# Side-chain requirements of a nanobody against an ACT domain-containing protein

A binder for this site on an ACT domain-containing protein from Candidatus Bipolaricaulota faces a mixed surface. Acidic side chains and backbone groups need polar partners to replace the water they lose, while neighbouring aliphatic residues call for nonpolar packing.

Target sequence: MKEFSFILGNNPGALAEISEALGAEHVNLEAVAGVTVLDEGVIAIVTDNPDKTRKVLRAKEVEFEEREALVMAMPHQPGQLASILGRLADEGINVLSCYCTVEKNQIVFTVDKVDRAKAIFRIP

Starting nanobody: EVQLVESGGGVVQPGGSLRLSCAASGFSLRLYNMYWYRQAAGIERELIASISSRGSANYVKSVKGRFTISRDNSENTMYLQMNSLRAEDTGLYYCAKRRPFPGLVLDLGSERYLYWGQGTLVTVSS

A model of the two together, with the target as the first chain:
């Protein structure tokens, strides 16, 4: 799946506009993460339709980066995240971002060595 | 493609004024915070002014009260009005915009995550 990351200045309506435009195109948000640092909003989204997401962001003149994201099952049990992270660490793979999905028992990772991570977790 | 083009630099006497422009393309100015940096010879670039997407301005102490940052979102252009210029204001002036980080990896102190223009030279000499 694709992660789309972008920065928005101090404009509280801008993210709402993007969300509304995605909804109008029937694009589902699989995951959203965001932080505000020094009056800048840093946003990452994962959607079910990368092509439409790209078109919406371009139409809104939002500059973005995209990267492959791994959406993986993570049962809600002690030690599950540690197991996933341990396997990545054993292969020397750095985690760039990690956040939950809207669906239960799933997690998003973005990593520096995508193809190796896919092989480890048998993601097509 | 993001581009920033500074203009309006020149030679001016101490106490004089200049107005710098930053023409932006490839993005909508209204969505972003924007920055002015300057670089004197042999020194690293320094942030001197910022303006939020809503128009709130901040300045470093050395320029506060003399410089005014502003934006015109309809023309996709940012400005820096420089008054009461001093010899120590001599240098290259750059406008800047933050580029997206790789994912959520935040490096707000690094210049590698800023777009820059080519700069416009300001010379304050008698």
């Amino acid at each position: 799946m694709k992660e789309f990351s972008f920065i928005l200045g101090n404009n509280p309506g801008a993210l709402a506009e993007i969300s509304e435009a995605l909804g109008a195109e029937h694009v589902n948000l699989e995951a959203v993460a965001g932080v505000t640092v020094l009056d800048e909003g840093v946003i990452a989204i994962v959607t079910d339709n990368p092509d439409k997401t790209r078109k919406v962001l371009r139409a809104k003149e939002v500059e973005f980066e995209e990267r492959e994201a791994l959406v993986m099952a993570m049962p809600h049990q002690p030690g599950q995240l540690a197991s996933i992270l341990g396997r990545l660490a054993d292969e020397g793979i750095n985690v760039l971002s990690c956040y939950c999905t809207v669906e239960k028992n799933q997690i998003v990772f973005t990593v520096d060595k995508v193809d190796r991570a896919k092989a480890i977790f048998r993601i097509p | 493609e993001v581009q920033l083009v500074e203009s309006g630099g020149g030679v001016v006497q101490p106490g004089g004024s200049l107005r710098l422009s930053c023409a932006a393309s490839g993005f909508s100015l209204r969505l972003y915070n924007m920055y002015w940096y300057r670089q004197a010879a042999g020194i690293e670039r320094e942030l001197i002014a910022s303006i939020s997407s809503r128009g709130s301005a901040n300045y470093v102490k050395s320029v506060k009260g003399r410089f005014t940052i502003s934006r015109d979102n309809s023309e996709n252009t940012m400005y820096l009005q420089m008054n009461s210029l001093r010899a120590e204001d001599t240098g290259l002036y750059y406008c800047a915009k933050r580029r997206p980080f790789p994912g959520l990896v935040l490096d707000l102190g690094s210049e590698r995550y800023l777009y820059w223009g080519q700069g416009t030279l300001v010379t304050v000499s008698s």

Numbering is sequential along each chain and follows no antibody scheme. All structures and binding effects here are computed, not measured. Each mutant is built on the incumbent, the best nanobody so far, and compared with it.

## S28->K + P100->H

Binder S28 in CDR1 rests against target E61, and P100 in CDR3 lies across target E63, F64 and E65. Taken together, the substitutions are predicted to disfavor binding, and both are dropped. No reliable bound structure emerges to show which is responsible.

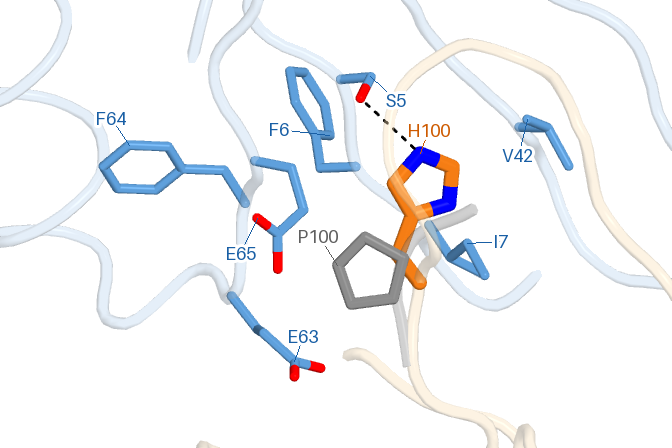
P100->H near target E63, F64 and E65, with the old side chain gray, the new one orange and the target blue. Throughout, dashed lines are the polar contacts of just the one model drawn; the text goes by what most predictions agree on, which may be fewer bonds.

## S52->H + P100->I

Binder S52 in CDR2 only grazes target D39, while P100 covers target E63 to E65. This mutant is expected to bind less avidly than the incumbent, which stays. Its placement is uncertain. Isoleucine may be too bulky for the proline's site, but the histidine could also contribute.

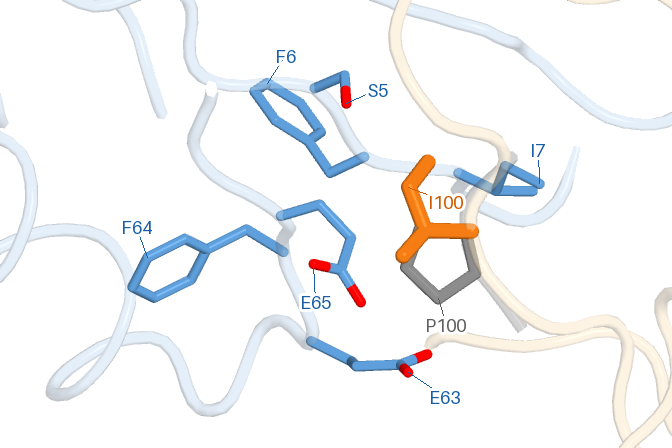
P100->I beside target F6, E63, F64 and E65.

## L31->S + S53->H + R99->V + L104->I

Binder L31 contacts target G9 and V62, S53 meets G9 and N10, R99 brushes I7 and E63, and L104 nestles against V42, A44, S97 and Y99. The combination weakens predicted binding and is discarded. Lost nonpolar packing is plausible, though no dependable complex confirms it.

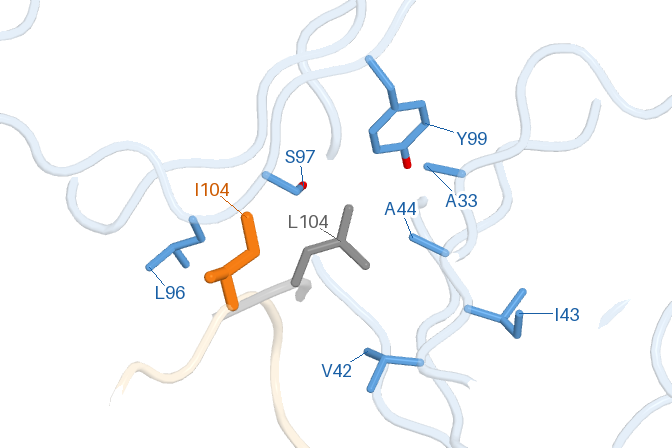
L104->I among target V42, A44, S97 and Y99.

## S53->T

Binder S53 in CDR2 sits against target G9 and hydrogen-bonds to the N10 backbone. The threonine mutant is predicted to be a comparable hit, so serine stays. T53 keeps the packing but not the bond. Binder R54 also loses contact with target N10, and R98 its salt bridge to target E40, suggesting some tolerance in these interactions.

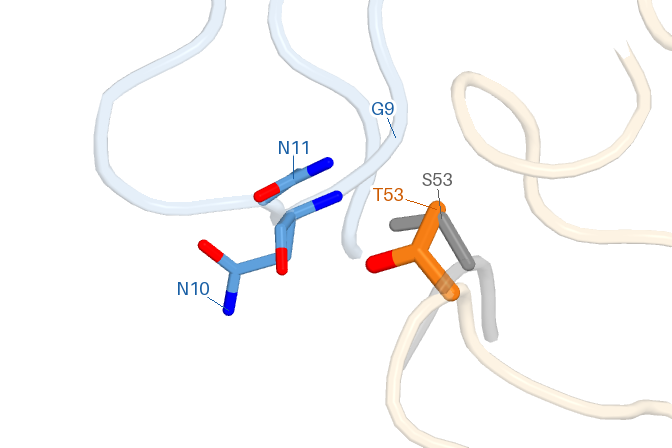
S53->T next to target G9, N10 and N11.

## F27->I + K97->E + R99->Y + P100->E

Binder K97 forms a salt bridge with target E63, which P100 also covers. F27 lightly touches target E61, as R99 does I7 and E63. Together, the substitutions disfavor modelled binding and are dropped. The bound geometry is unresolved, but two new carboxylates near target E63 and E65 would probably be repelled.

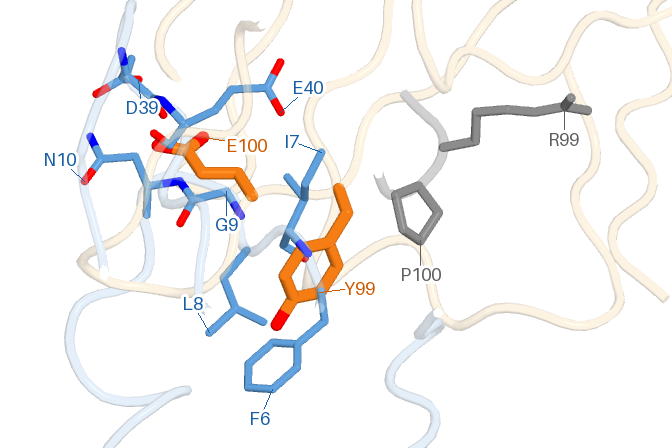
P100->E and R99->Y, overlaid on the earlier pose, with target F6, I7, D39 and E40.

## R30->S + N33->S + R54->S + F101->V

Binder R30 pairs with target E17, N33 contacts D39 and E40, R54 leans on N10, and F101 meets S5 and I7. The mutant is expected to bind less avidly and is set aside. It has no convincing placement, perhaps because shorter side chains withdraw contacts from all three loops at once.

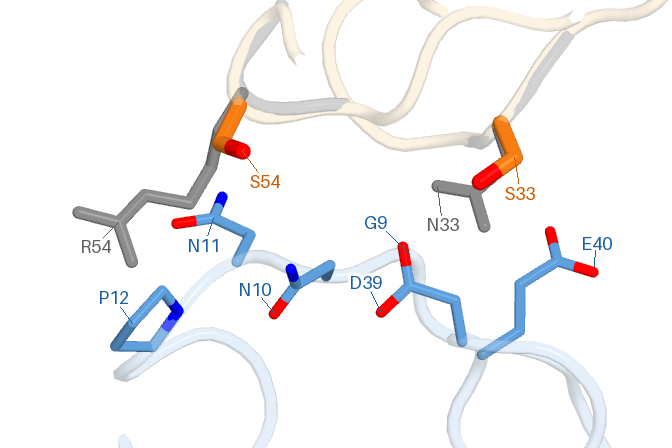
N33->S and R54->S near target N10, D39 and E40.

## L31->V + L104->S

Binder L31 touches target V62 and bonds to G9 through its backbone, while L104 covers the patch around target V42 and A44. The pair weakens predicted binding and is not kept. The new contacts are unclear, although both substitutions reduce the nonpolar surface available for burial.

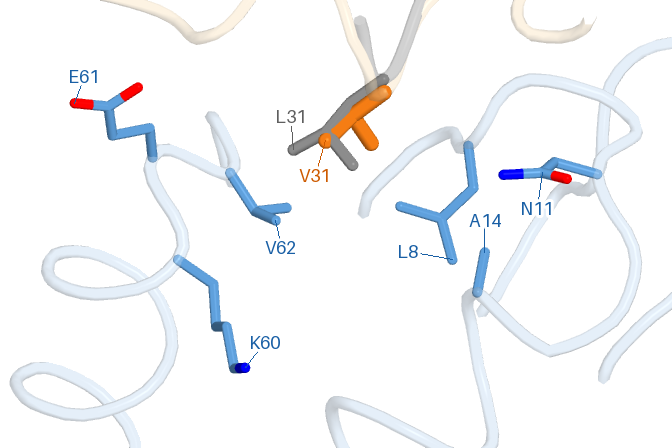
L31->V near target L8, A14 and V62.

## L104->M

Binder L104 in CDR3, which contacts target V42, A44, S97 and Y99, now changes alone. The mutant is a weaker predicted hit, and leucine stays. No trustworthy pose explains this, but hydrophobicity alone seems insufficient, and flexible methionine may cost more to hold in place.

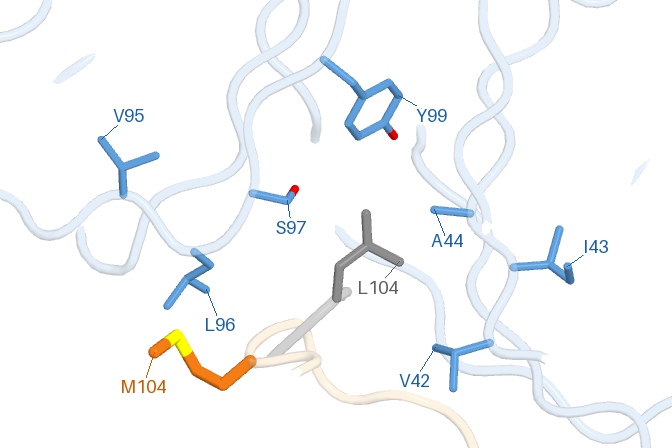
L104->M, overlaid on the earlier pose, with target V42, A44, S97 and Y99.

## L31->Y

Binder L31 in CDR1 lies against target V62 and shares a backbone hydrogen bond with G9. Taken on its own, L31->Y is predicted to favor binding, and this mutant becomes the incumbent.

Y31 retains both contacts, extends its packing to target L8, A14 and K60, and hydrogen-bonds to E17. Binder S28 also gains a backbone bond with target E61. Tyrosine probably suits this site because its ring covers nonpolar surface while its hydroxyl reaches a carboxylate.

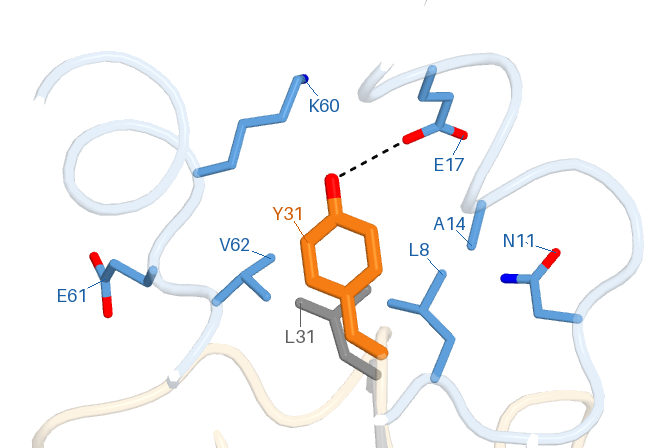
L31->Y among target L8, A14, E17, K60 and V62.

## Y31->N + R99->I + P102->Q + Y115->H

Binder Y31 fills the site beside target E17, and Y115 bonds to target E63. R99 skims target I7 and E63, and P102 skims S5 and R67. The mutant is expected to bind less avidly than the incumbent and is dropped.

N31 bonds to the target backbone at G9, K60 and E61 but loses the ring's packing and the E17 bond. H115 preserves the E63 contacts, while I99 and Q102 remain peripheral. Position 31 is thus the likeliest cause, although other contacts also shift.

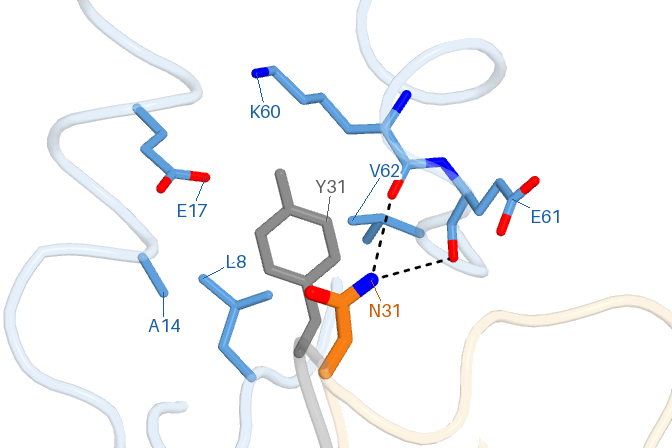
Y31->N with target L8, A14, E17, K60 and E61.

## Y32->H + R54->G + R98->K + P100->A

Binder Y32 bonds to the target E63 backbone, R54 covers target N10 to P12, R98 contacts I7 and pairs with E40, and P100 spans E63 to E65. The set leaves predicted binding about as it is and is not adopted.

H32 now bonds to the target backbone at I7, and G54 at N10. K98 touches E40 without a salt bridge, while A100 packs against E63 and F64 and bonds to E63 through its backbone. These new bonds may offset the losses.

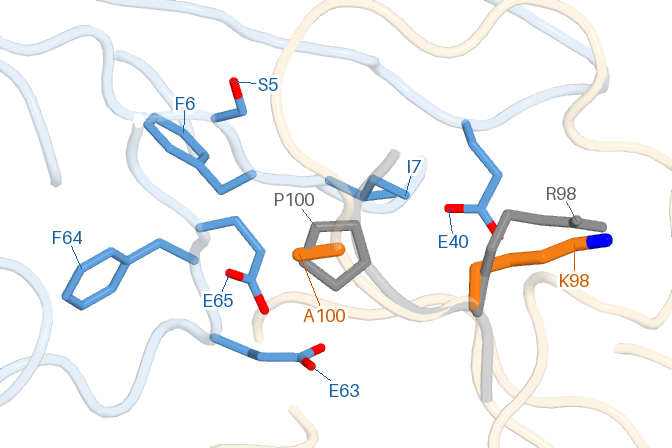
P100->A and R98->K near target I7, E40, E63 and F64.

## Y35->H + Y115->V

Binder Y35 in CDR1 hydrogen-bonds to target E40, and Y115 in CDR3 both bonds to and rests on target E63. The mutant is a stronger predicted hit and becomes the incumbent. H35 scarcely reaches E40, V115 has no persistent target contact, and binder N33 loses its bond to E40. The contacts do not explain the gain.

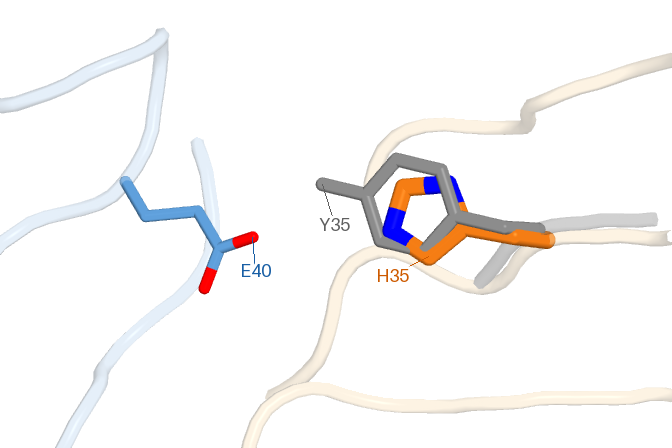
Y35->H beside target E40.

## V115->Y

Binder V115, which makes no lasting contact with the target, reverts to tyrosine. On its own, this substitution is predicted to disfavor binding, so valine stays. Yet Y115 regains its bond and packing with target E63, and binder N33 its bond to target E40. Valine is therefore preferred in this background, perhaps through an effect on loop conformation. An extra hydrogen bond need not be a net benefit.

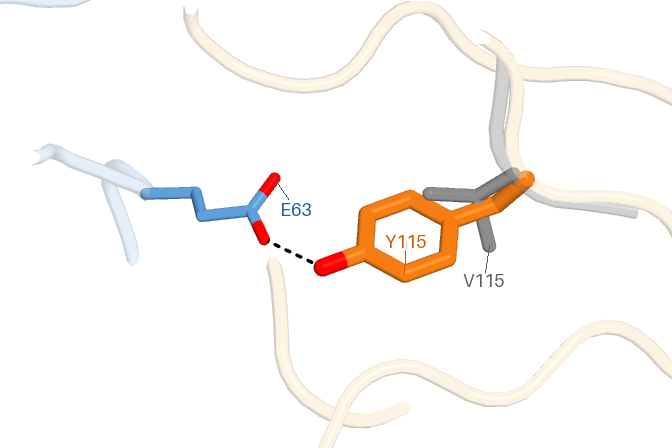
V115->Y beside target E63.

## G26->K + Y31->L + N33->D + R54->K

Binder G26 has no regular partner, whereas Y31 occupies the site by target E17. N33 bonds to the target backbone at N10 and D39, and R54 covers N10 to P12. The mutant is expected to bind far less avidly and is rejected. No credible complex emerges, but leucine undoes a favorable substitution, and aspartate may be repelled by target D39 and E40.

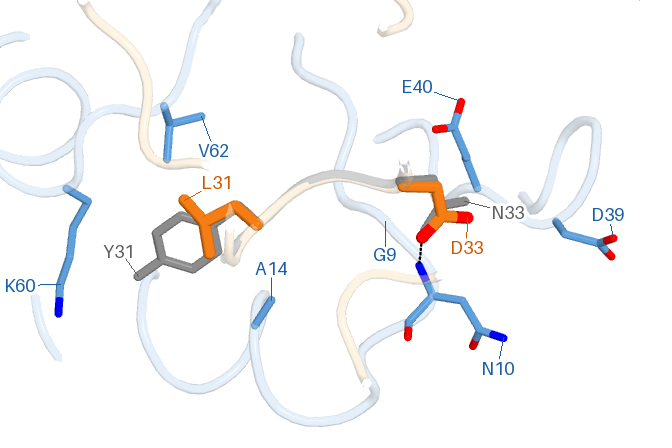
Y31->L and N33->D near target G9, D39, E40 and V62.

## L29->F + H35->Y + G103->I + L104->F

In CDR1, binder L29 has no stable target contact and H35 only brushes target E40. In CDR3, the G103 backbone bonds to target S5, and L104 lies on target A44, S97 and Y99. The combination strengthens predicted binding, and all four substitutions are carried forward.

I103 packs against target V35 and S97, and F104 against V95, L96 and S97. Both form backbone hydrogen bonds with L96. Y35 recovers its bond to target E40, while F29 remains unengaged. The new pairing of CDR3 with a target strand plausibly drives the gain, but no substitution is isolated.

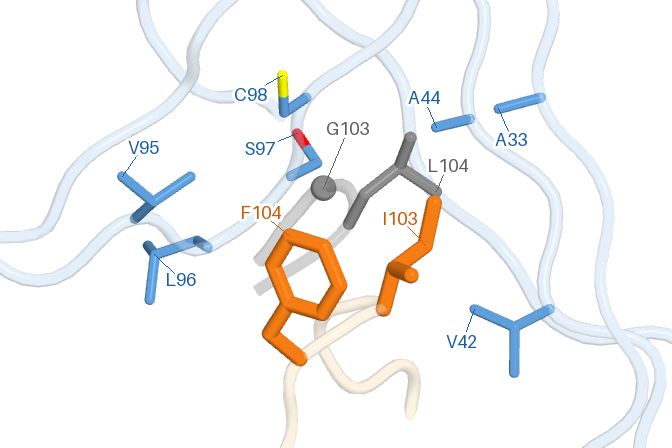
L104->F and G103->I near target V95, L96 and S97, with the old binder overlaid on the new pose.

## Y32->K

Binder Y32 in CDR1 hydrogen-bonds to the backbone of target E63. The lysine mutant is a far weaker predicted hit, and tyrosine stays. K32 loses that bond and only grazes target I7 and E40. Despite the acidic surroundings, a flexible cation apparently cannot replace a rigid ring that positions a hydrogen-bonding group, something histidine can also supply.

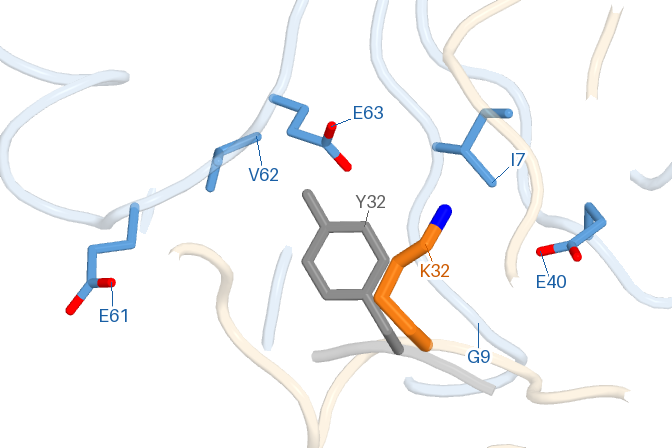
Y32->K among target I7, E40 and E63.

## N33->P + F104->V

Binder N33 bonds to target E40 and the backbones of N10 and D39, while F104 lies along target V95 to S97. Together, the substitutions are predicted to disfavor binding heavily and are discarded. The complex cannot be placed reliably. Proline lacks asparagine's hydrogen-bond donors and valine covers less surface than phenylalanine, so either could be responsible.

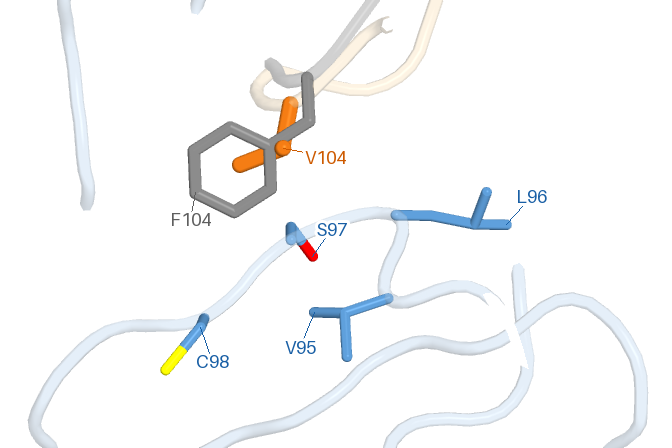
F104->V beside target V95, L96, S97 and C98.

## The resulting nanobody and its interface

The best design carries L29->F + L31->Y + G103->I + L104->F + Y115->V. It is predicted to bind far better than the start, with moderate confidence in the modelled interface.

Final sequence: EVQLVESGGGVVQPGGSLRLSCAASGFSFRYYNMYWYRQAAGIERELIASISSRGSANYVKSVKGRFTISRDNSENTMYLQMNSLRAEDTGLYYCAKRRPFPIFVLDLGSERYLVWGQGTLVTVSS

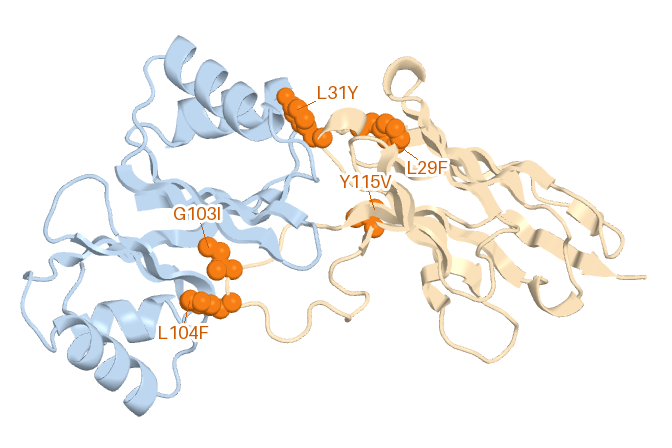
The final complex, with the target pale blue, the binder pale orange and side chains that differ from the start as orange spheres.

In CDR1, the predictions favor tyrosine at 31, covering target L8, A14 and V62 while bonding to E17, and a hydrogen-bonding aromatic at 32. The favored design answers the target's carboxylates with cations and neutral donors: binder R30 meets target E17, K97 meets E63, and N33, Y35 and R98 surround E40.

In CDR3, they favor a compact residue at 100 followed by substantial nonpolar side chains. Binder F101 covers target I7, V37 and V42, while I103 and F104 pair their backbones with target L96. Most of this evidence comes from combined substitutions, whereas the preference for valine over tyrosine at 115 is isolated.

The predictions argue against lysine at 32 and methionine at 104. Less certainly, they discourage small side chains at 104, bulky ones at 100, proline at 33, and acidic residues facing target E40 or E63.